# Fitting a nanobody to a BLUF domain-containing protein

A surface that mixes charged and nonpolar groups poses a chemical problem: a binder must cover the nonpolar parts without stranding the polar groups it strips of water. The site considered here, a helix and neighbouring strand on a Sphingomonas BLUF domain-containing protein, was such a surface.

Target sequence: MELKSLTYTSWAAPGMTSEQLSAILSSARTNNPLDGISGLLIFNGVAFMQVLEGAGSAIDDLAGRLVADTRHSNMSIRDERPIDRRSFPDWAMAYLELEAGEFIGDAEVERALRRDLPDSLRNVMLGLVHNLSPH

Starting nanobody: QVQLVESGGGLVQAEGSLRLSCLVSGDIPDNYILGWYRQAPGKQREFVARILSNDDTYYADSVRGRFTISKDNSKKTLYLQMGSLQPEDTAVYYCRLLDGKSYWGQGTQVTVSS

Here is the predicted structure of the unmutated complex.
């Protein structure tokens, strides 16, 4: 089985509430294990960045659902590549919030990012953090 | 109710060019991904290129710089301009639409002779 990683950015729909965000995370955490998908979602109050890992067909199908999802817009694929191993193997969907230049969220996810993030993904994240203004 | 029909395949010499077309018929929502995939003899189908409804594009490394994906919204047509073709590009090329559902065309054969 060939694993793939896909990273995209998008703008959250106007008026995104914490209830809607919780529903997004709950749905991903319920459905992603069924499709063999793991990943990370970052939200800064206005924009999303998401990394998805799984079989190529599962990632393609999810990307199609995401492009049609009205809870965000202007989806842009920033990176897509075959991978030998997952960066987020233990998380159906890890979540971090970016506030004032700091990641806020699950401590285990934060430690994993500081310790083990592949350089290629780190470079994409750093570039996107600079370009995803909180305002 | 969405149908995809590829055309433009054929036999071409190495270093040659071809332009593939994919006519999309039926109702398409405002947000989607259109793409080209290919399957060489004895291999799994692989991604070639995609274009989103907002015109954002992404290419497989093996074709970056040689192939150009584009679309014409008024003609409901997806294109793949293939340049600098090599025998390794020989495959059946498939058009795909992702709009919450997945639709495939029937494919068009591209054969690159040395």
């Amino acid at each position: 089985m060939e694993l793939k990683s896909l990273t995209y950015t998008s703008w959250a729909a106007p008026g995104m509430t914490s209830e809607q965000l919780s529903a997004i995370l709950s749905s991903a955490r319920t459905n992603n294990p069924l499709d063999g998908i793991s990943g990370l979602l970052i939200f800064n109050g206005v924009a999303f960045m998401q990394v998805l890992e799984g079989a190529g067909s599962a990632i393609d199908d999810l990307a199609g659902r995401l492009v049609a999802d009205t809870r965000h817009s202007n989806m842009s694929i920033r990176d897509e590549r075959p991978i030998d191993r997952r960066s987020f193997p233990d998380w159906a969907m890890a979540y971090l919030e970016l506030e004032a230049g700091e990641f806020i969220g699950d401590a285990e996810v934060e430690r994993a990012l500081r310790r083990d993030l592949p350089d290629s993904l780190r470079n994409v994240m750093l570039g996107l953090v600079h370009n995803l203004s909180p305002h | 109710q969405v149908q995809l029909v590829e055309s433009g395949g054929g036999l071409v010499q190495a270093e040659g060019s071809l332009r593939l077309s994919c006519l999309v018929s039926g109702d398409i929502p405002d947000n989607y991904i259109l793409g080209w995939y290919r399957q060489a003899p004895g291999k799994q189908r692989e991604f070639v290129a995609r274009i989103l409804s907002n015109d954002d594009t992404y290419y497989a490394d093996s074709v970056r710089g040689r192939f150009t994906i584009s679309k014409d919204n008024s003609k409901k047509t997806l294109y793949l301009q293939m340049g600098s073709l090599q025998p390794e590009d020989t495959a059946v090329y498939y058009c795909r639409l992702l709009d919450g559902k997945s639709y495939w065309g029937q494919g068009t054969q591209v054969t690159v002779s040395s």

All structures and outcomes came from computational prediction, and none was confirmed by experiment. Each round changed the parent sequence, meaning the best design so far. Numbering runs sequentially along each chain rather than following an antibody scheme, and the CDRs are the nanobody's three variable loops. The starting nanobody had no reliably modelled position on the target.

## Round 1: p.Tyr58Phe+p.Arg96Leu+p.Leu98Tyr

This variant was predicted to be a looser binder than the parent sequence. It removed a hydroxyl in CDR2, and in CDR3 deleted a positive charge and added an aromatic ring. Neither design docked convincingly, so contacts could not explain the difference.

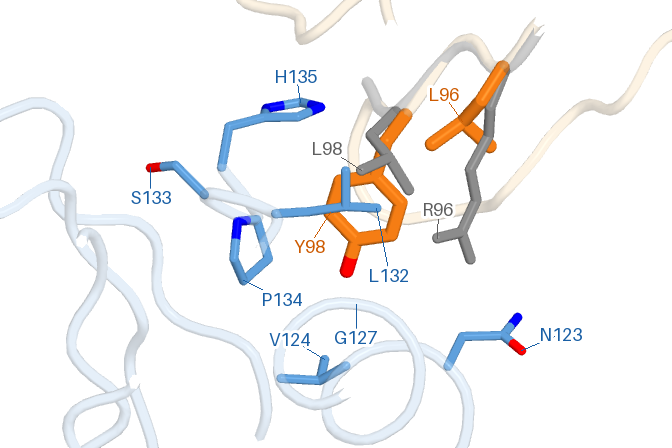
Changes p.Arg96Leu+p.Leu98Tyr near target Val124 and Leu132, with the old binder laid onto the new pose, old side chains gray, new ones orange and target residues blue. Only one of the repeated predictions is pictured each time, with dashes for its possible hydrogen bonds; some don't hold up in repeat predictions, and the text doesn't count them.

## Round 2: p.Ile33Asn+p.Leu52Tyr+p.Tyr58Ile

As a result of these changes, predicted affinity decreased. CDR1 traded a hydrocarbon side chain for an amide, while CDR2 gained a ring at one position and lost one at another. The placement stayed uncertain.

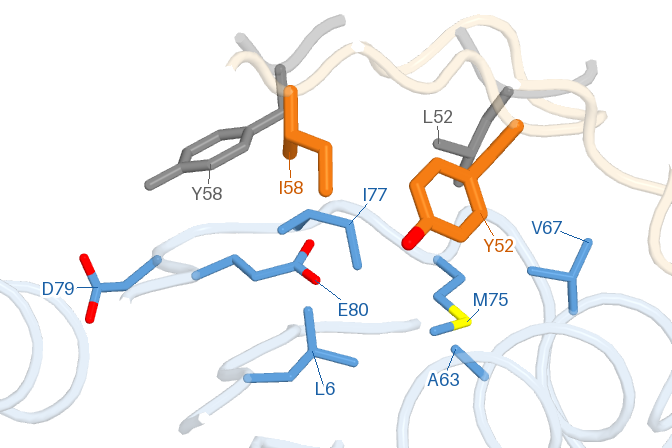
Changes p.Leu52Tyr+p.Tyr58Ile with target Val67, Met75 and Ile77.

## Round 3: p.Ile33Trp+p.Arg50Phe+p.Tyr58Lys

Predicted binding by this variant trailed that of the parent sequence. Large rings entered CDR1 and CDR2, and a positive charge moved from binder position 50 to 58. Aromatics can bury much surface, but no dependable interface formed.

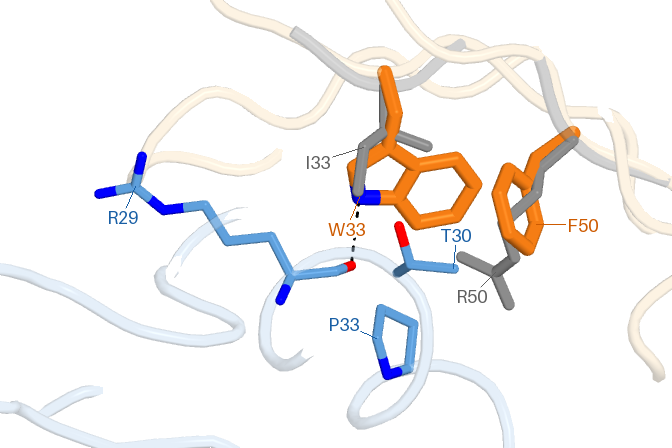
Changes p.Ile33Trp+p.Arg50Phe near target Arg29, Thr30 and Pro33, with the old binder laid onto the new pose.

## Round 4: p.Arg50Lys+p.Arg96Leu+p.Leu98Lys

The model suggested a looser binder than the parent sequence. Two arginines left CDR2 and CDR3 and two lysines entered, offering positive charge without arginine's broad hydrogen-bonding group. Docking remained unresolved.

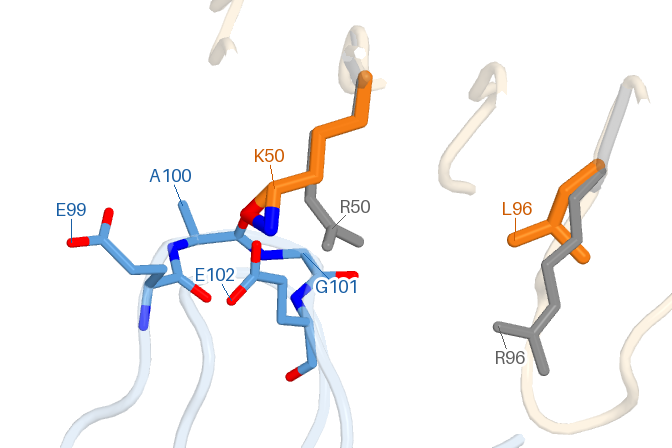
Changes p.Arg50Lys+p.Arg96Leu near target Glu99 and Glu102, with the old binder laid onto the new pose.

## Round 5: p.Ile33Thr+p.Asp99Arg+p.Ser102Tyr

With these changes, expected affinity fell. CDR1 became more polar, and CDR3 became bulkier and more positive. There were again no trustworthy contacts to interpret.

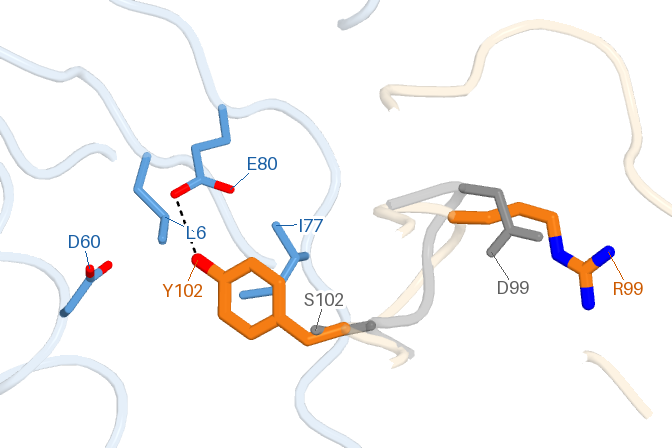
Changes p.Asp99Arg+p.Ser102Tyr near target Asp60, Ile77 and Glu80, with the old binder laid onto the new pose.

## Round 6: p.Asn54Glu+p.Asp56Trp+p.Gly100Asp

Modelled binding fell short of that of the parent sequence. CDR2 had an acid relocated and a tryptophan added, while CDR3 lost a flexible glycine to another acid. The nanobody still had no clear orientation.

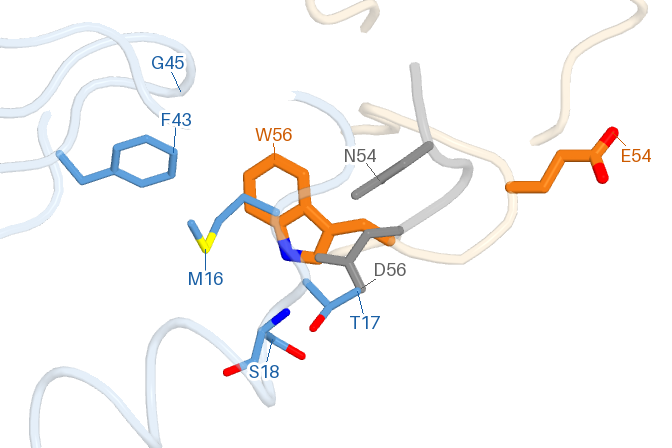
Changes p.Asn54Glu+p.Asp56Trp near target Met16, Ser18 and Phe43, with the old binder laid onto the new pose.

## Round 7: p.Arg50Leu+p.Arg96Asn+p.Gly100His

This variant was computed to bind more loosely than the parent sequence. It neutralized arginines in CDR2 and CDR3 and added a ring to CDR3, without settling on the target.

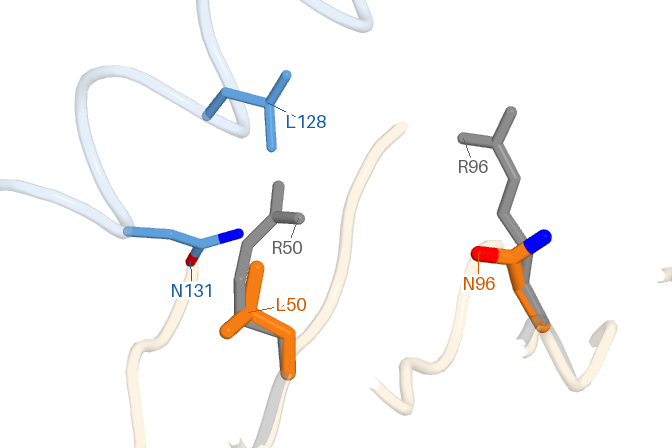
Changes p.Arg50Leu+p.Arg96Asn near target Leu128 and Asn131, with the old binder laid onto the new pose.

## Round 8: p.Gly100Arg+p.Lys101Gly

Following these changes, predicted affinity dropped. They effectively shifted a positive charge one place along CDR3. The model remained too unsure of the complex to show why, and the starting nanobody stayed the parent sequence.

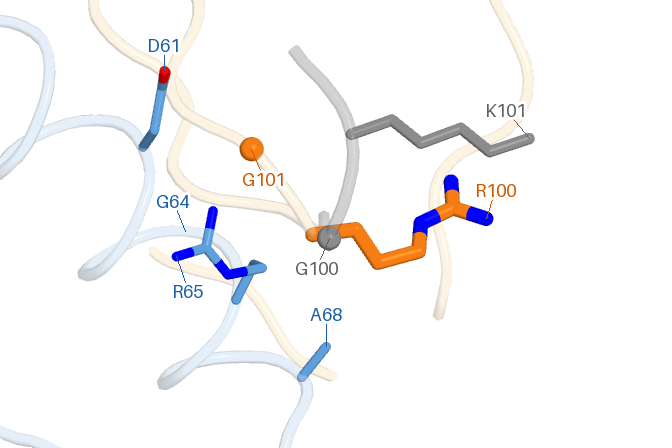
Changes p.Gly100Arg+p.Lys101Gly with target Asp61, Gly64, Arg65 and Ala68.

## Round 9: p.Asn31Tyr+p.Tyr32Val+p.Arg50Glu

Predicted binding lagged behind that of the parent sequence. The changes moved a ring within CDR1 and reversed a charge in CDR2, but yielded no credible pose.

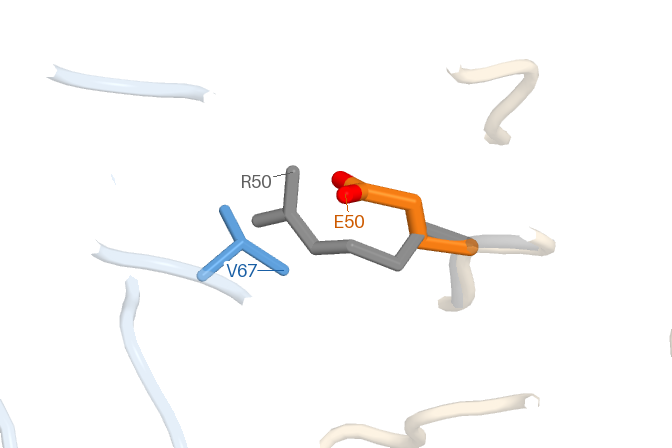
Change p.Arg50Glu near target Val67, with the old binder laid onto the new pose.

## Round 10: p.Leu52Asn+p.Asp99Ser+p.Lys101Gly

This variant was predicted to be a far tighter binder than the parent sequence, and a well-defined complex appeared. In CDR2, Asn52 hydrogen-bonded to target Asn74, Ser76 and the backbone of Met75, which leucine's side chain could not do. In CDR3, Ser99 and Gly101 grazed target Gly64.

A glycine leaves a helix backbone exposed, so smaller, uncharged binder residues may have allowed a close approach there. No change could be credited individually, and p.Lys101Gly had also been part of the round 8 loss. All three were carried forward.

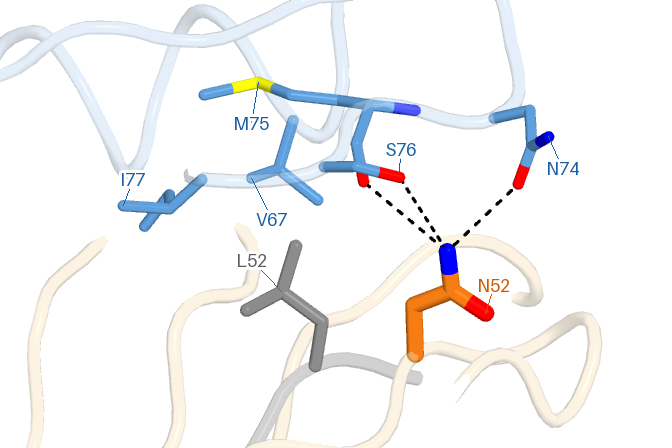
Change p.Leu52Asn with target Asn74, Met75 and Ser76.

## Round 11: p.Asn52Leu+p.Leu98Tyr+p.Ser102Arg

As a result of these changes, predicted affinity decreased sharply, and the defined pose was lost. Restoring leucine removed the CDR2 amide that had bonded to target residues 74 to 76. In CDR3, Leu98 had rested against target Ala63 and Ser102 against target Asp60. Arginine might seem a natural partner for that acid, but both larger replacements may have crowded the helix. The parent sequence was retained.

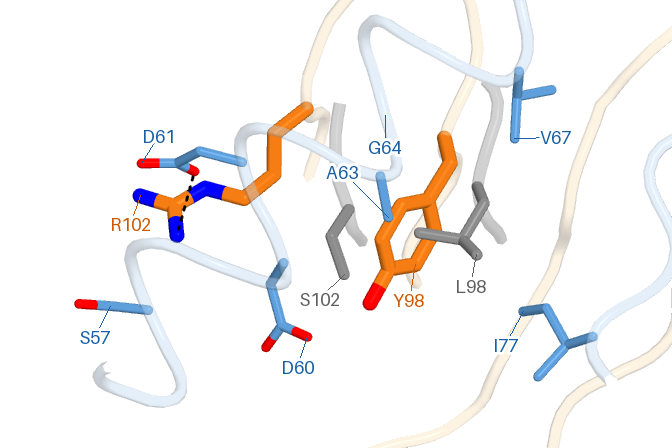
Changes p.Leu98Tyr+p.Ser102Arg with target Asp60, Ala63 and Gly64.

## Round 12: p.Asn54Asp+p.Gly100Arg+p.Ser102Ala

Predicted binding by this variant surpassed that of the parent sequence. In CDR3, Arg100 kept glycine's backbone-to-backbone hydrogen bond with target Gly64 and added packing against target Ala68, while Ala102 preserved the contact with target Asp60. Binder Leu98 gained contact with target Gly64, and framework Gln44 with target Pro82.

CDR2, however, gave up contacts. Asn54 had hydrogen-bonded to and packed against target Asn74, which Asp54 only brushed, and binder Asn52 lost its hydrogen bonds. Better packing elsewhere plausibly outweighed these exposed polar bonds. Since p.Gly100Arg had featured in the round 8 loss, its value may have depended on its neighbours. This variant became the parent sequence.

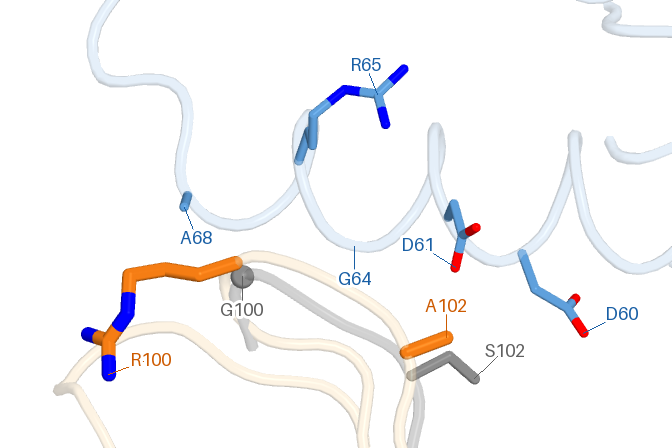
Changes p.Gly100Arg+p.Ser102Ala with target Asp60, Gly64 and Ala68.

## Round 13: p.Arg50Phe+p.Gly101His

The model suggested a looser binder than the parent sequence. In CDR2, Arg50 had packed against target Ile77, hydrogen-bonded to its backbone and formed a salt bridge with target Glu80. Phenylalanine lay against target Ser76 and Ile77 but could supply neither polar interaction. In CDR3, Gly101 had skimmed target Asp61, Gly64 and Arg65, whereas histidine reached only Gly64.

Binder Tyr58 also lost its hydrogen bond to target Ser76. Binder Asn52 regained its bonds without rescuing the variant, suggesting again that they were secondary. Both changes were discarded.

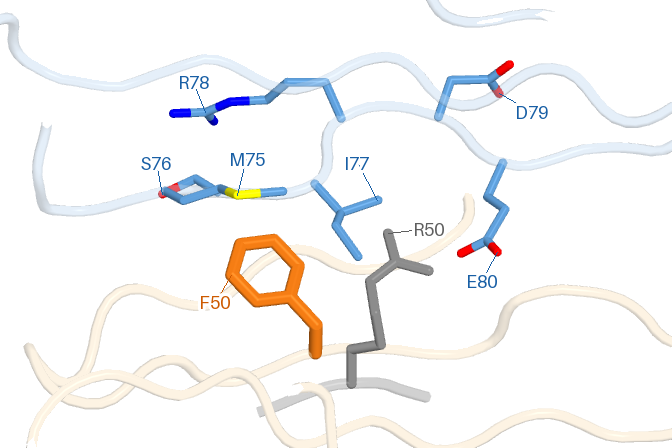
Change p.Arg50Phe with target Ser76, Ile77 and Glu80.

## Round 14: p.Pro29Ser+p.Asp30Ser

With these changes, predicted affinity increased. Neither CDR1 residue had made a lasting contact before. Afterwards Ser29 just reached target Ala68, Ser30 remained free, and binder Leu98 picked up packing against target Ala63. These contacts explained little, though removing a rigid proline and a charge may have let the loops settle. Both serines were carried forward.

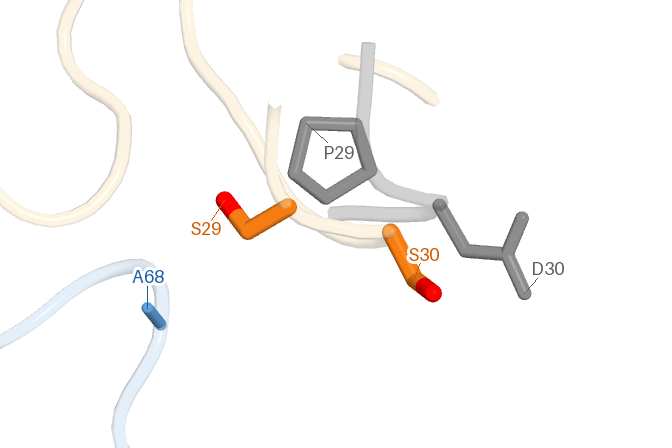
Changes p.Pro29Ser+p.Asp30Ser with target Ala68.

## Round 15: p.Ser29Ile+p.Asn31Arg+p.Arg50Ile

Modelled binding fell far behind that of the parent sequence, and the docking became uncertain. In CDR1, Ser29 and Asn31 had only lightly touched target Ala68 and Val67, and both grew bulkier. Isoleucine at binder position 50 could not reproduce arginine's bonds to the target's Ile77 backbone and Glu80. That loss was a likely cause, consistent with round 13, although CDR1 crowding could have contributed. Nothing was kept.

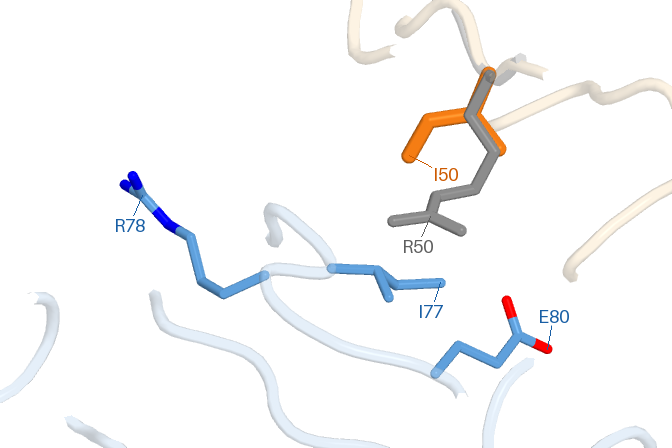
Change p.Arg50Ile with target Ile77, Arg78 and Glu80, with the variant laid onto the earlier design's pose.

## Round 16: p.Asp56Thr+p.Tyr58Ile+p.Arg96Gly

This variant was computed to be a far looser binder than the parent sequence, and it had no reliable pose. In CDR3, Arg96 had bridged target Asp60 and Glu80, linking helix and strand despite the like charge of nearby target Lys4. Glycine removed both salt bridges, probably the costliest loss. In CDR2, isoleucine also lacked the hydroxyl with which Tyr58 had bonded to target Ser76, while Asp56 had merely grazed target Asn74. The parent sequence stood.

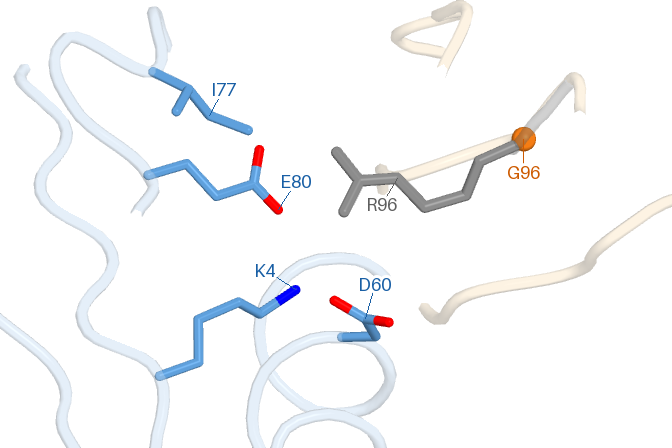
Change p.Arg96Gly with target Lys4, Asp60 and Glu80, with the variant laid onto the earlier design's pose.

## Round 17: p.Ser99Tyr+p.Gly101Arg+p.Ala102Ser

Following these CDR3 changes, predicted affinity decreased greatly, although the pose survived. Ser99 had brushed target Gly64 and Val67, while tyrosine touched only Gly64. Arg101 kept glycine's faint contacts with target Asp61, Gly64 and Arg65, and Ser102 still met target Asp60. Binder Ile33 gained packing on target Met75, and binder Tyr37 lost its packing on target Glu80.

Such modest shifts did not account for so large a drop. Bulk beside the helix, or the loss of glycine's backbone freedom, may have strained the loop. The changes were dropped.

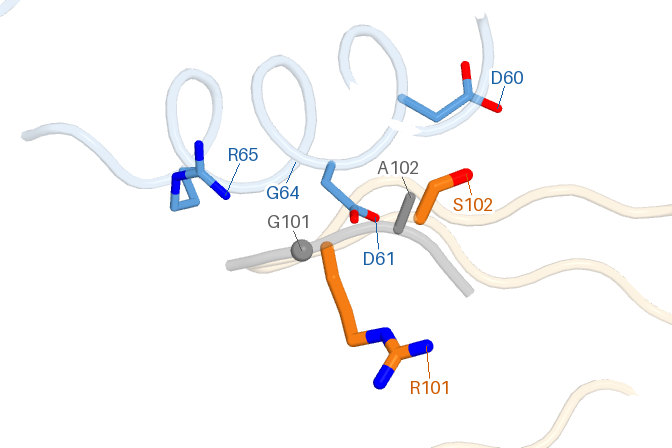
Changes p.Gly101Arg+p.Ala102Ser with target Asp60, Asp61, Gly64 and Arg65.

## The resulting design

The best design was the round 14 variant, which combined the changes from rounds 10, 12 and 14. It had a confidently modelled interface and was predicted to bind far better than the start.

Final nanobody: QVQLVESGGGLVQAEGSLRLSCLVSGDISSNYILGWYRQAPGKQREFVARINSDDDTYYADSVRGRFTISKDNSKKTLYLQMGSLQPEDTAVYYCRLLSRGAYWGQGTQVTVSS

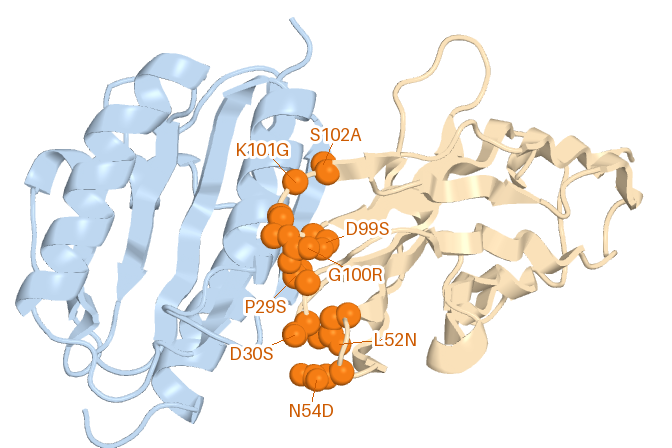
The final complex, with the target pale blue, the binder pale orange and side chains that differ from the start as orange spheres.

## What this target wants from a binder

The predictions favored arginines at binder positions 50 and 96. Both paired with target Glu80, while Arg50 also engaged target Ile77 and Arg96 reached target Asp60. Hydrogen-bonding aromatics surrounded them: binder Tyr37 met target Glu80, Tyr58 met target Ser76, and Trp104 met target Asp60. Nonpolar cover came from binder Ile33 on target Val67 and Ile77, and binder Leu98 on target Ala63 and Gly64, with framework Gln44 resting on target Pro82.

Along the helix, the predictions favored small residues at binder positions 99, 101 and 102, flanking an Arg100 whose backbone bonded to target Gly64. Serines suited binder positions 29 and 30, and Asn52 accompanied the decisive gain even though its hydrogen bonds did not persist.

The models argued against replacing Arg50, Arg96 or Tyr58, and against enlarging binder residues 98, 99, 101 or 102. Because no change was tested alone, these preferences remain inferences from combinations.